Biochemist: The target is the biotin carboxyl carrier protein of acetyl-CoA carboxylase from Nocardia, possibly just one domain of it, and the binder is an 87-residue minibinder.

Target sequence: MTTMDENATPTSELDAAQHDYLQILDAIQSGALRLLAGFPAQPSGLRIQVGEVTVEAQWPQGPGEAAVSAGAAPAPATDVATEVPVTDPVIRAPSVGVFYRSPQPGAEPFVAVGDRVSPGRQVGIVEAMKLMIPVTAEAGGVVTAILKQDGDSVQFDEPLFSYSPE

Starting design: GILEIYPFFKQKEEDGVLIIRGSITLRDKKSGLLILINHPLYFDVSNYSKKEKEKLRKSSYEEFKKFVEIAKKEIIIFRINLKLLNN

The two are predicted to dock like this:
């Protein structure tokens, strides 16, 4: 005598989602504890993200740095950002974070397509953990493309600009 | 899948303070695992000799390399554990 429960699917899907969420959270906790136990010193910040589940811990450090960790949790940066094959040399993100083309909202961008850049010229910003990290050109050339939009989440070493070297 | 590891380490001395900016980003696109480790250090070196500063710079870099190696090992274990959850 076996009866199929026709109404179990919505409840079963919700229960499975809660179970998956709790299992992911447990894995994050276990991984975080293993990382912290293994490190030679306590880091100032640790953020672990699996899908939509994020756990972040911050520890006060010397002057100024603790505040950096507190606000650096960007929106999930792990959209499927498939790298595009780029044959031109590129200027890459110096850190994971949020990319900005301008020093502040409403300001002119640091560079536009067709602009000439010299080594050391700032071309953008990546905000990570409340740090505004300048993106700079390492070589001279002319900007040929801007590969990310203002406010986009970016990964370390992700192409941000392409340029034609001089 | 592909495991991506992005260390970032820079040192700067400003106004008698040695500023060390260290971070590590680890990512596995298949599982959606992203780990960010921030390890900035600040040292008051206003009374340090050049030799003492250089020793501190070197030891800080060696410490950061240890963080990177430990993170590499743990992300592999972490990824294995996440794959087991999907089975």
């Amino acid at each position: 005598m076996t009866t199929m429960d026709e109404n179990a699917t919505p409840t079963s899907e919700l229960d499975a989602a809660q179970h998956d969420y709790l299992q992911i959270l447990d894995a994050i906790q276990s991984g975080a504890l293993r990382l912290l136990a293994g490190f030679p010193a306590q880091p100032s910040g640790l953020r672990i993200q699996v899908g939509e589940v994020t756990v972040e811990a911050q520890w006060p450090q010397g002057p100024g740095e603790a505040a950096v960790s507190a606000g650096a949790a960007p929106a999930p940066a792990t959209d499927v950002a498939t790298e595009v094959p780029v044959t031109d040399p590129v200027i890459r993100a110096p850190s994971v974070g949020v990319f900005y083309r301008s020093p502040q909202p409403g300001a002119e961008p640091f560079v536009a397509v067709g602009d000439r850049v010299s080594p050391g010229r700032q071309v953008g910003i990546v905000e990570a953990m409340k740090l505004m990290i300048p993106v700079t050109a390492e070589a001279g050339g002319v900007v040929t493309a801007i590969l990310k939009q203002d406010g986009d989440s970016v990964q370390f070493d992700e192409p941000l600009f392409s340029y034609s070297p001089e | 899948g592909i495991l991506e590891i992005y260390p970032f380490f820079k040192q700067k001395e400003e106004d008698g303070v040695l500023i060390i900016r260290g971070s590590i980003t680890l990512r596995d696109k298949k599982s959606g695992l992203l780990i960010l480790i921030n390890h900035p250090l600040y040292f008051d070196v206003s009374n340090y000799s050049k030799k003492e500063k250089e020793k501190l710079r070197k030891s800080s870099y060696e410490e950061f390399k240890k963080f990177v190696e430990i993170a590499k090992k743990e992300i592999i274990i972490f990824r294995i554990n996440l794959k087991l959850l999907n089975n």

How does the binder sit?

Structural biologist: Every structure and binding effect here is a computer prediction, not a measurement. The binder's third strand pairs with a target strand, its Leu34, Leu36 and Asn38 making backbone hydrogen bonds along the target's Ser44 to Gln49. The binder's helix lies alongside, with Phe67 and Ile70 around the target's Phe39, Glu74 in a salt bridge with the target's Arg34, and Phe78 against a target helix. This is our first working design.

Biochemist: What does Ile70Phe + Leu85Asp do to the binder?

Structural biologist: It underperforms badly in silico. In the helix, Ile70 rests on the target's Gly38 and Phe39, and Leu85 on its Gln23. The mutant has no reliable placement, so its contacts are unknown. The ring may crowd the interface, or aspartate may weaken the helix, but the two effects can't be separated.

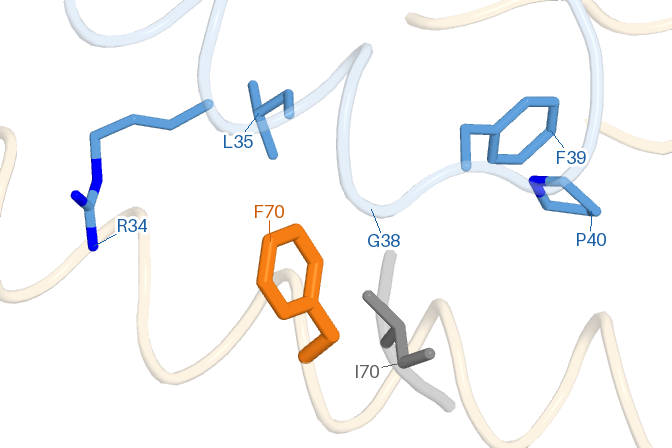
Ile70Phe near the target's Gly38 and Phe39, with the old side chain gray, the new one orange and target residues blue. Dashes in these pictures mark polar contacts in a single prediction; the description keeps to bonds found in a majority of the models.

Biochemist: And Pro7Leu + Ile35Trp?

Structural biologist: That pair is expected to reduce affinity sharply. The binder's Pro7, in the first strand, has no consistent target contact, while its Ile35 fits against the target's Leu35 and Ile48. No trustworthy complex emerges. Tryptophan may be too large for that hydrophobic spot, though losing the proline could also matter.

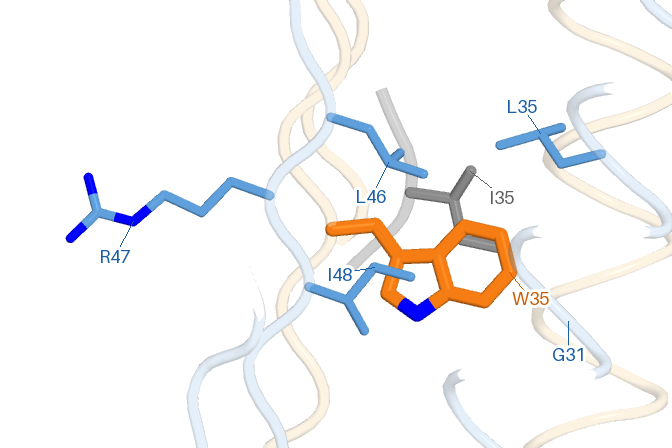
Ile35Trp with the target's Leu35 and Ile48.

Biochemist: How about Tyr6Glu + Ile37Met?

Structural biologist: It underperforms by a wide margin in silico. Tyr6 in the binder's first strand meets the target's Phe156, and Ile37 in its third meets the target's Phe39. The mutant's position is uncertain. Trading a ring for a charge, and a branched side chain for a flexible one, could loosen either contact.

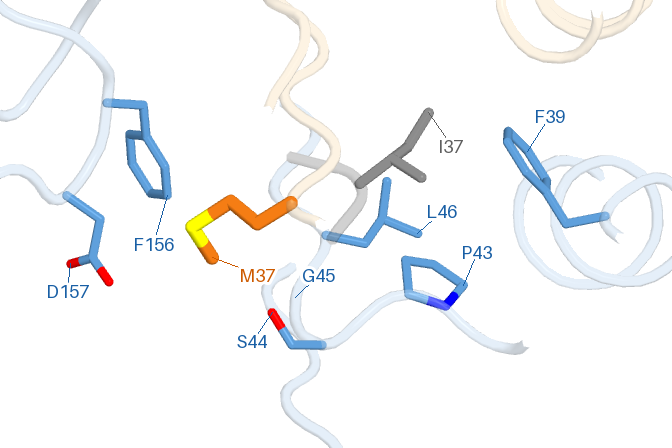
Ile37Met with the target's Phe39, Pro43 and Leu46.

Biochemist: What happens with Phe67Tyr?

Structural biologist: Predicted affinity is about the same, so the working design stays. The original helix residue touches the target's Phe39, Pro40, Ala41 and Pro43. In a shifted pose, tyrosine keeps the first three and hydrogen-bonds to the Ala41 backbone, but loses Pro43. Gain and loss may cancel.

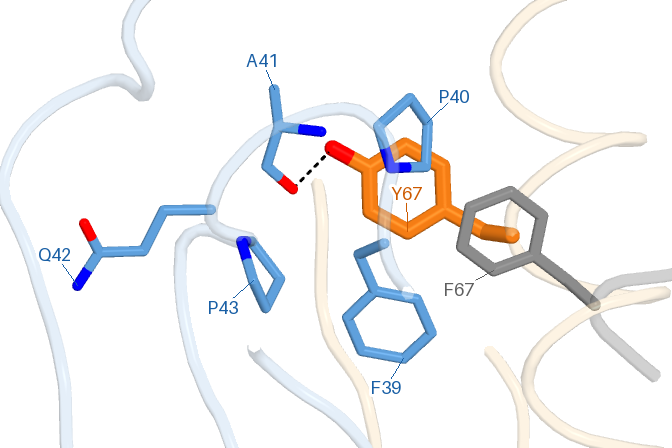
Phe67Tyr beside the target's Phe39 to Pro43.

Biochemist: And Ile37Thr + Glu74Lys?

Structural biologist: These mutations are expected to reduce affinity greatly, and the mutant can't be placed with confidence. Threonine offers the target's Phe39 less hydrophobic surface than isoleucine does. Lysine puts a positive charge where glutamate pairs with the target's Arg34, so repulsion is plausible, but either mutation could be responsible.

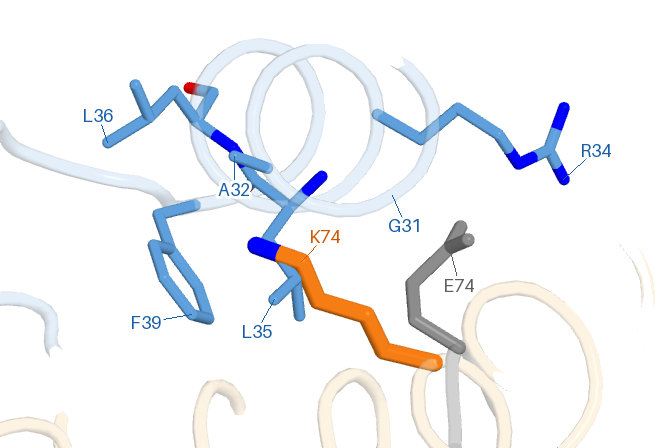
Glu74Lys, overlaid on the earlier design's pose, with the target's Arg34 and Leu35.

Biochemist: What about Leu36His + Tyr42Leu, both in the third strand?

Structural biologist: In silico, that mutant underperforms. Leu36 pairs with the backbone of the target's Arg47 and leans on its Met129, while Tyr42 only grazes the target's Pro63. The new contacts are unresolved. Polar histidine may suit methionine less well, although the tyrosine's loss may contribute.

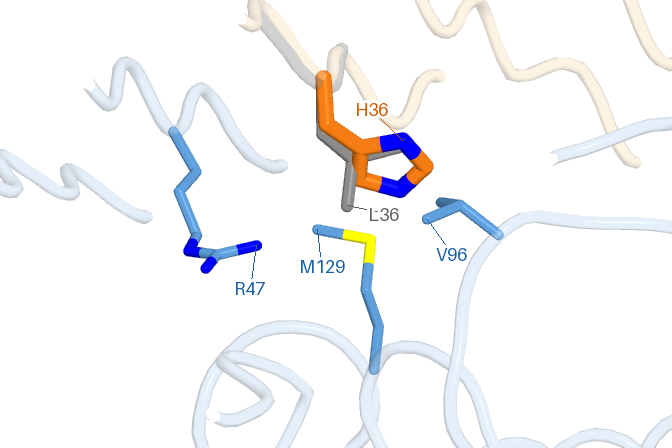
Leu36His, overlaid on the earlier design's pose, with the target's Arg47, Val96 and Met129.

Biochemist: How does Arg27Tyr fare?

Structural biologist: It is expected to reduce affinity. This arginine in the binder's second strand just brushes the target's Gln155, and the mutant gives no dependable pose. So faint a contact doesn't explain the loss.

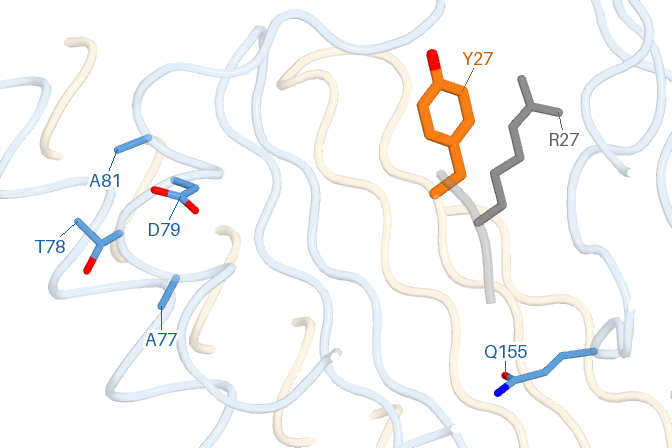
Arg27Tyr with the target's Asp79 and Gln155.

Biochemist: And Arg27Lys?

Structural biologist: It also underperforms in silico, again without a clear placement. Lysine preserves the positive charge, so charge alone seems insufficient. Arginine's reach or hydrogen-bonding geometry may matter, but the contacts don't show how.

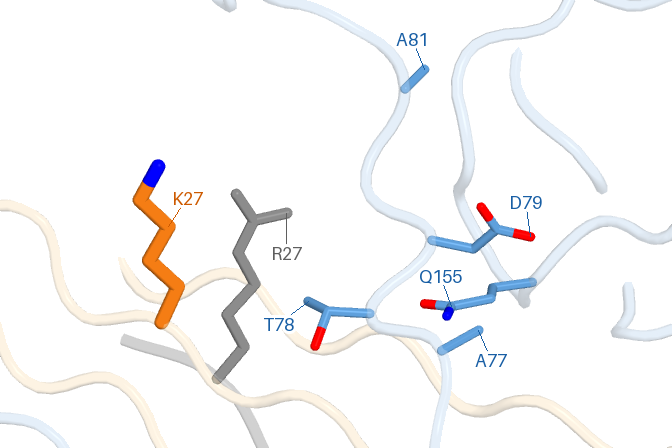
Arg27Lys with the target's Asp79 and Gln155.

Biochemist: What does Leu34Tyr do?

Structural biologist: The mutation is expected to reduce affinity. The binder's Leu34 bonds backbone to backbone with the target's Gln49, which tyrosine could do in principle, yet the mutant's arrangement is uncertain. Perhaps the large ring fits poorly beside the paired strands.

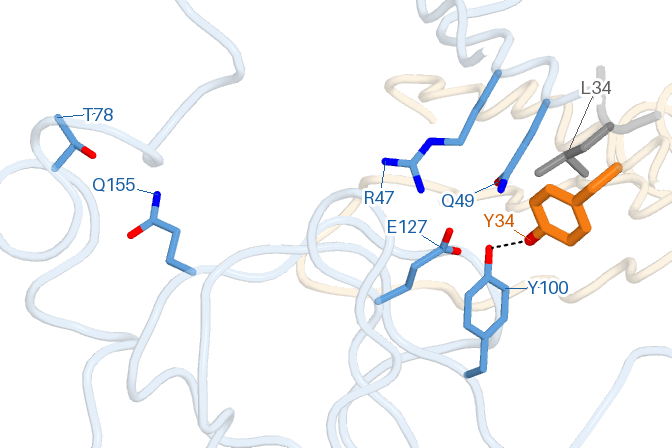
Leu34Tyr with the target's Arg47 and Gln49.

Biochemist: And Leu36Ile + Glu63Gln?

Structural biologist: That mutant underperforms severely in silico, with no credible pose. In the working design, Leu36 touches the target's Met129, and Glu63 in the helix touches the target's Pro40. Branching nearer the backbone could spoil the first contact, or removing the charge could disturb the helix.

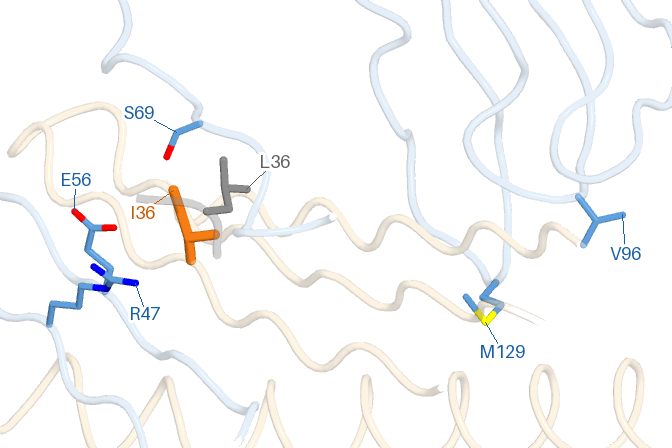
Leu36Ile with the target's Arg47, Val96 and Met129.

Biochemist: What about Leu82Phe?

Structural biologist: It is expected to reduce affinity substantially. Leu82, late in the binder's helix, sits against the target's Val50. The mutant's contacts can't be assigned, but both side chains are hydrophobic, so I suspect the rigid ring needs too much room.

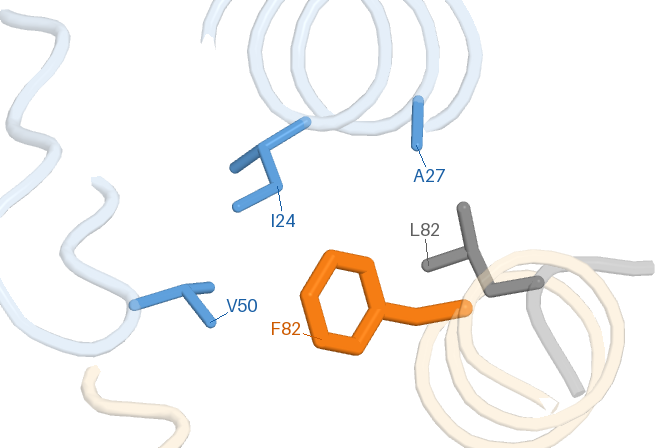
Leu82Phe with the target's Ile24, Ala27 and Val50.

Biochemist: And Ile70Leu?

Structural biologist: It underperforms heavily in silico. Isoleucine's fit against the target's Gly38 and Phe39 gives way to an ill-defined complex. Leucine is the same size, so this site probably selects for shape, which would also fit the earlier mutant containing Ile70Phe.

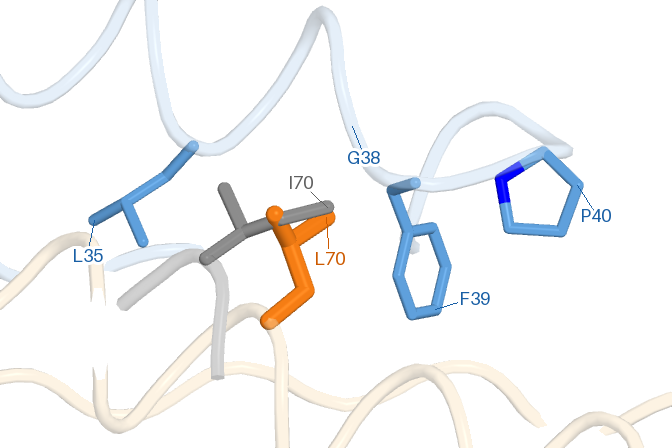
Ile70Leu with the target's Gly38 and Phe39.

Biochemist: What happens with Pro40Asn in the binder's third strand?

Structural biologist: It far outperforms the working design in silico and takes its place. Proline only rests against the target's Ser44, whereas asparagine also hydrogen-bonds to it through its own backbone. Proline lacks a backbone NH and restricts strand geometry, so removing it may be what helps. As the pose adjusts, the binder's Tyr6 reaches the target's Ile133 and its Tyr42 settles on the target's Pro63, while its Asn38 loses a hydrogen bond to Ser44.

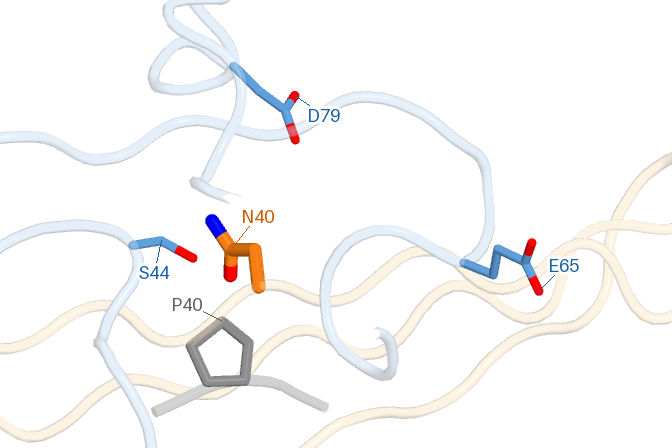
Pro40Asn with the target's Ser44, Glu65 and Asp79.

Biochemist: And adding Gly32Glu + Asn38Leu?

Structural biologist: They are expected to enhance affinity, and both join the working design. At the start of the third strand, Gly32 only skims the target's Gln49 to Gly51, whereas glutamate lies against Gly51 and pairs with its backbone. The binder's Leu38 keeps the strand pairing, regains the hydrogen bond to the target's Ser44, and contacts its Gly45 and Met129. The pose moves, costing Tyr6 its packing with the target's Leu131, and Leu36 its packing with the target's Arg47. Longer pairing and hydrophobic cover for methionine could both help, but neither is isolated.

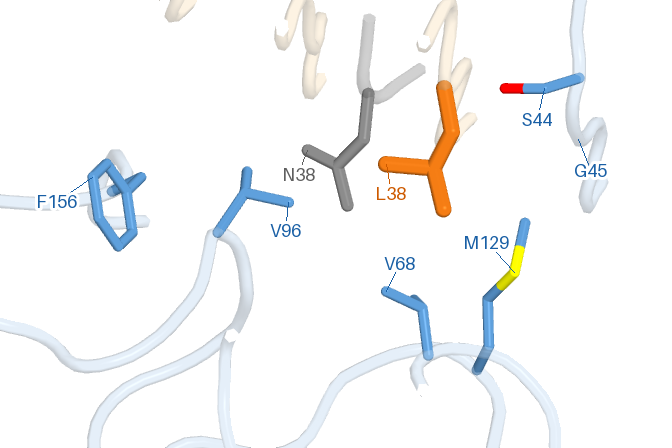
Asn38Leu with the target's Ser44, Gly45 and Met129.

Biochemist: How does Leu34Thr compare?

Structural biologist: It performs about equally in silico and isn't kept. The backbone bond to the target's Gln49 survives a shift in pose, and the binder's Ile35 gains contact with the target's Leu35. Position 34 seems to work mainly through its backbone, accepting a small, strand-friendly residue more readily than tyrosine.

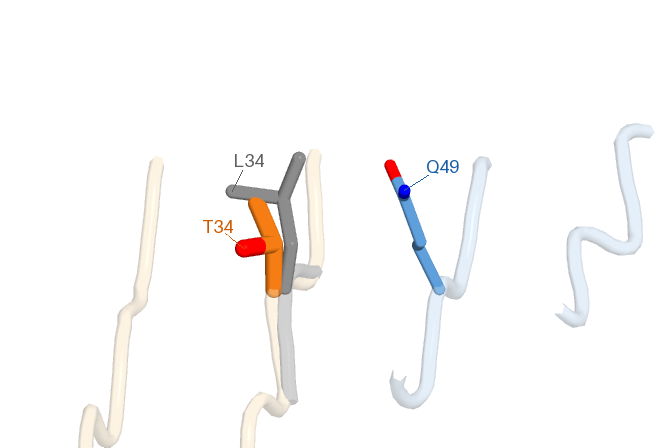
Leu34Thr with the target's Gln49, the old binder overlaid on the new pose.

Biochemist: And Lys30Glu?

Structural biologist: Little change in affinity is expected, so lysine stays. The pose shifts, but neither residue in this binder loop holds a lasting target contact, which probably explains why reversing the charge is tolerated.

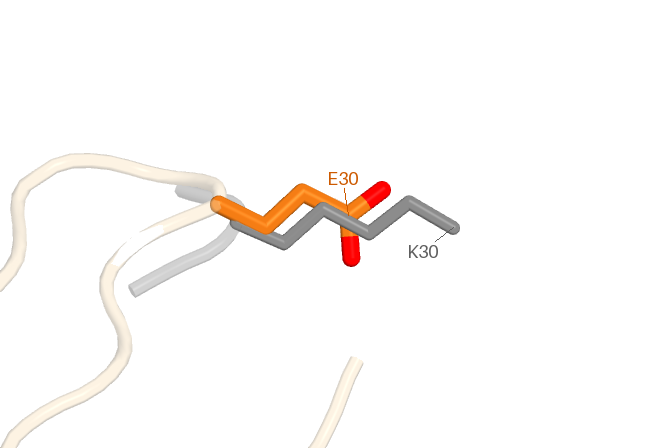
Lys30Glu, with no target residue near enough to draw.

Biochemist: What about Glu74Ser?

Structural biologist: This mutant underperforms in silico and is dropped. From the helix, glutamate touches the target's Gly31, Arg34 and Leu35 and forms the salt bridge, while short, neutral serine keeps only Leu35. In the altered pose, the binder's Ile77 meets the target's Arg34, but its Phe78 leaves the target's Ala27. The lost charge pair is a likely cause, consistent with the mutant containing Glu74Lys.

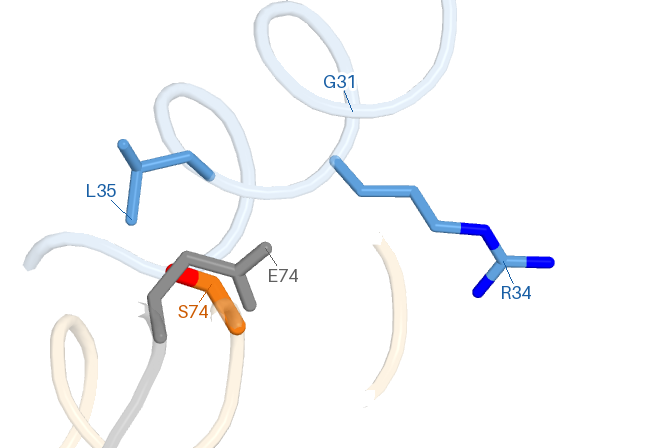
Glu74Ser with the target's Gly31, Arg34 and Leu35.

Biochemist: Which design is best overall?

Structural biologist: The one carrying Gly32Glu + Asn38Leu + Pro40Asn. It far outperforms the starting design in silico, and its interface is confidently predicted.

Final design: GILEIYPFFKQKEEDGVLIIRGSITLRDKKSELLILILHNLYFDVSNYSKKEKEKLRKSSYEEFKKFVEIAKKEIIIFRINLKLLNN

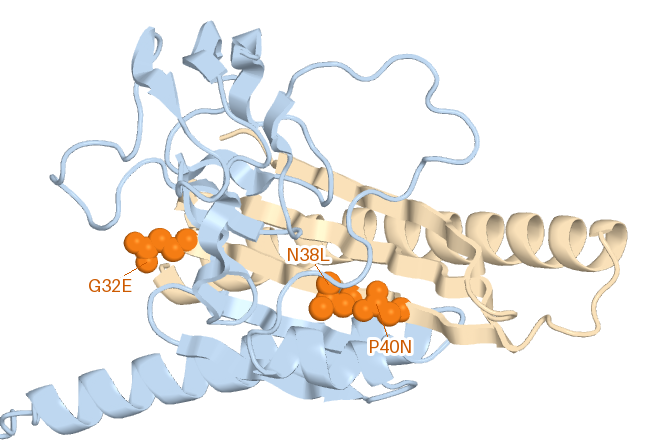
The whole final complex, with the target pale blue, the binder pale orange and side chains that differ from the start as orange spheres.

Biochemist: So what does this target want from a binder?

Structural biologist: The predictions favor a strand that hydrogen-bonds along the target's Ser44 to Gly51 through binder positions 32, 34, 36, 38 and 40. They prefer asparagine to proline at 40, and favor Glu32 and Leu38 as a pair. Hydrophobic side chains complete that surface: the binder's Ile35 meets the target's Ile48, its Ile37 the target's Phe39, and its Leu36 and Leu38 the target's Met129.

On the binder's helix, they favor phenylalanine or tyrosine at 67, isoleucine at 70, leucine at 82, and glutamate at 74 facing the target's Arg34. The binder's Phe78 also packs broadly, though no mutant tests it.

They argue against bulky rings at binder positions 34 and 82, replacing Arg27 with lysine or tyrosine, and losing the acid at 74. Tryptophan at 35 and substitutions at 36 and 37 are suspect too, though seen only in paired mutations. Above all, being hydrophobic isn't enough: at position 70, even leucine for isoleucine is expected to reduce affinity sharply.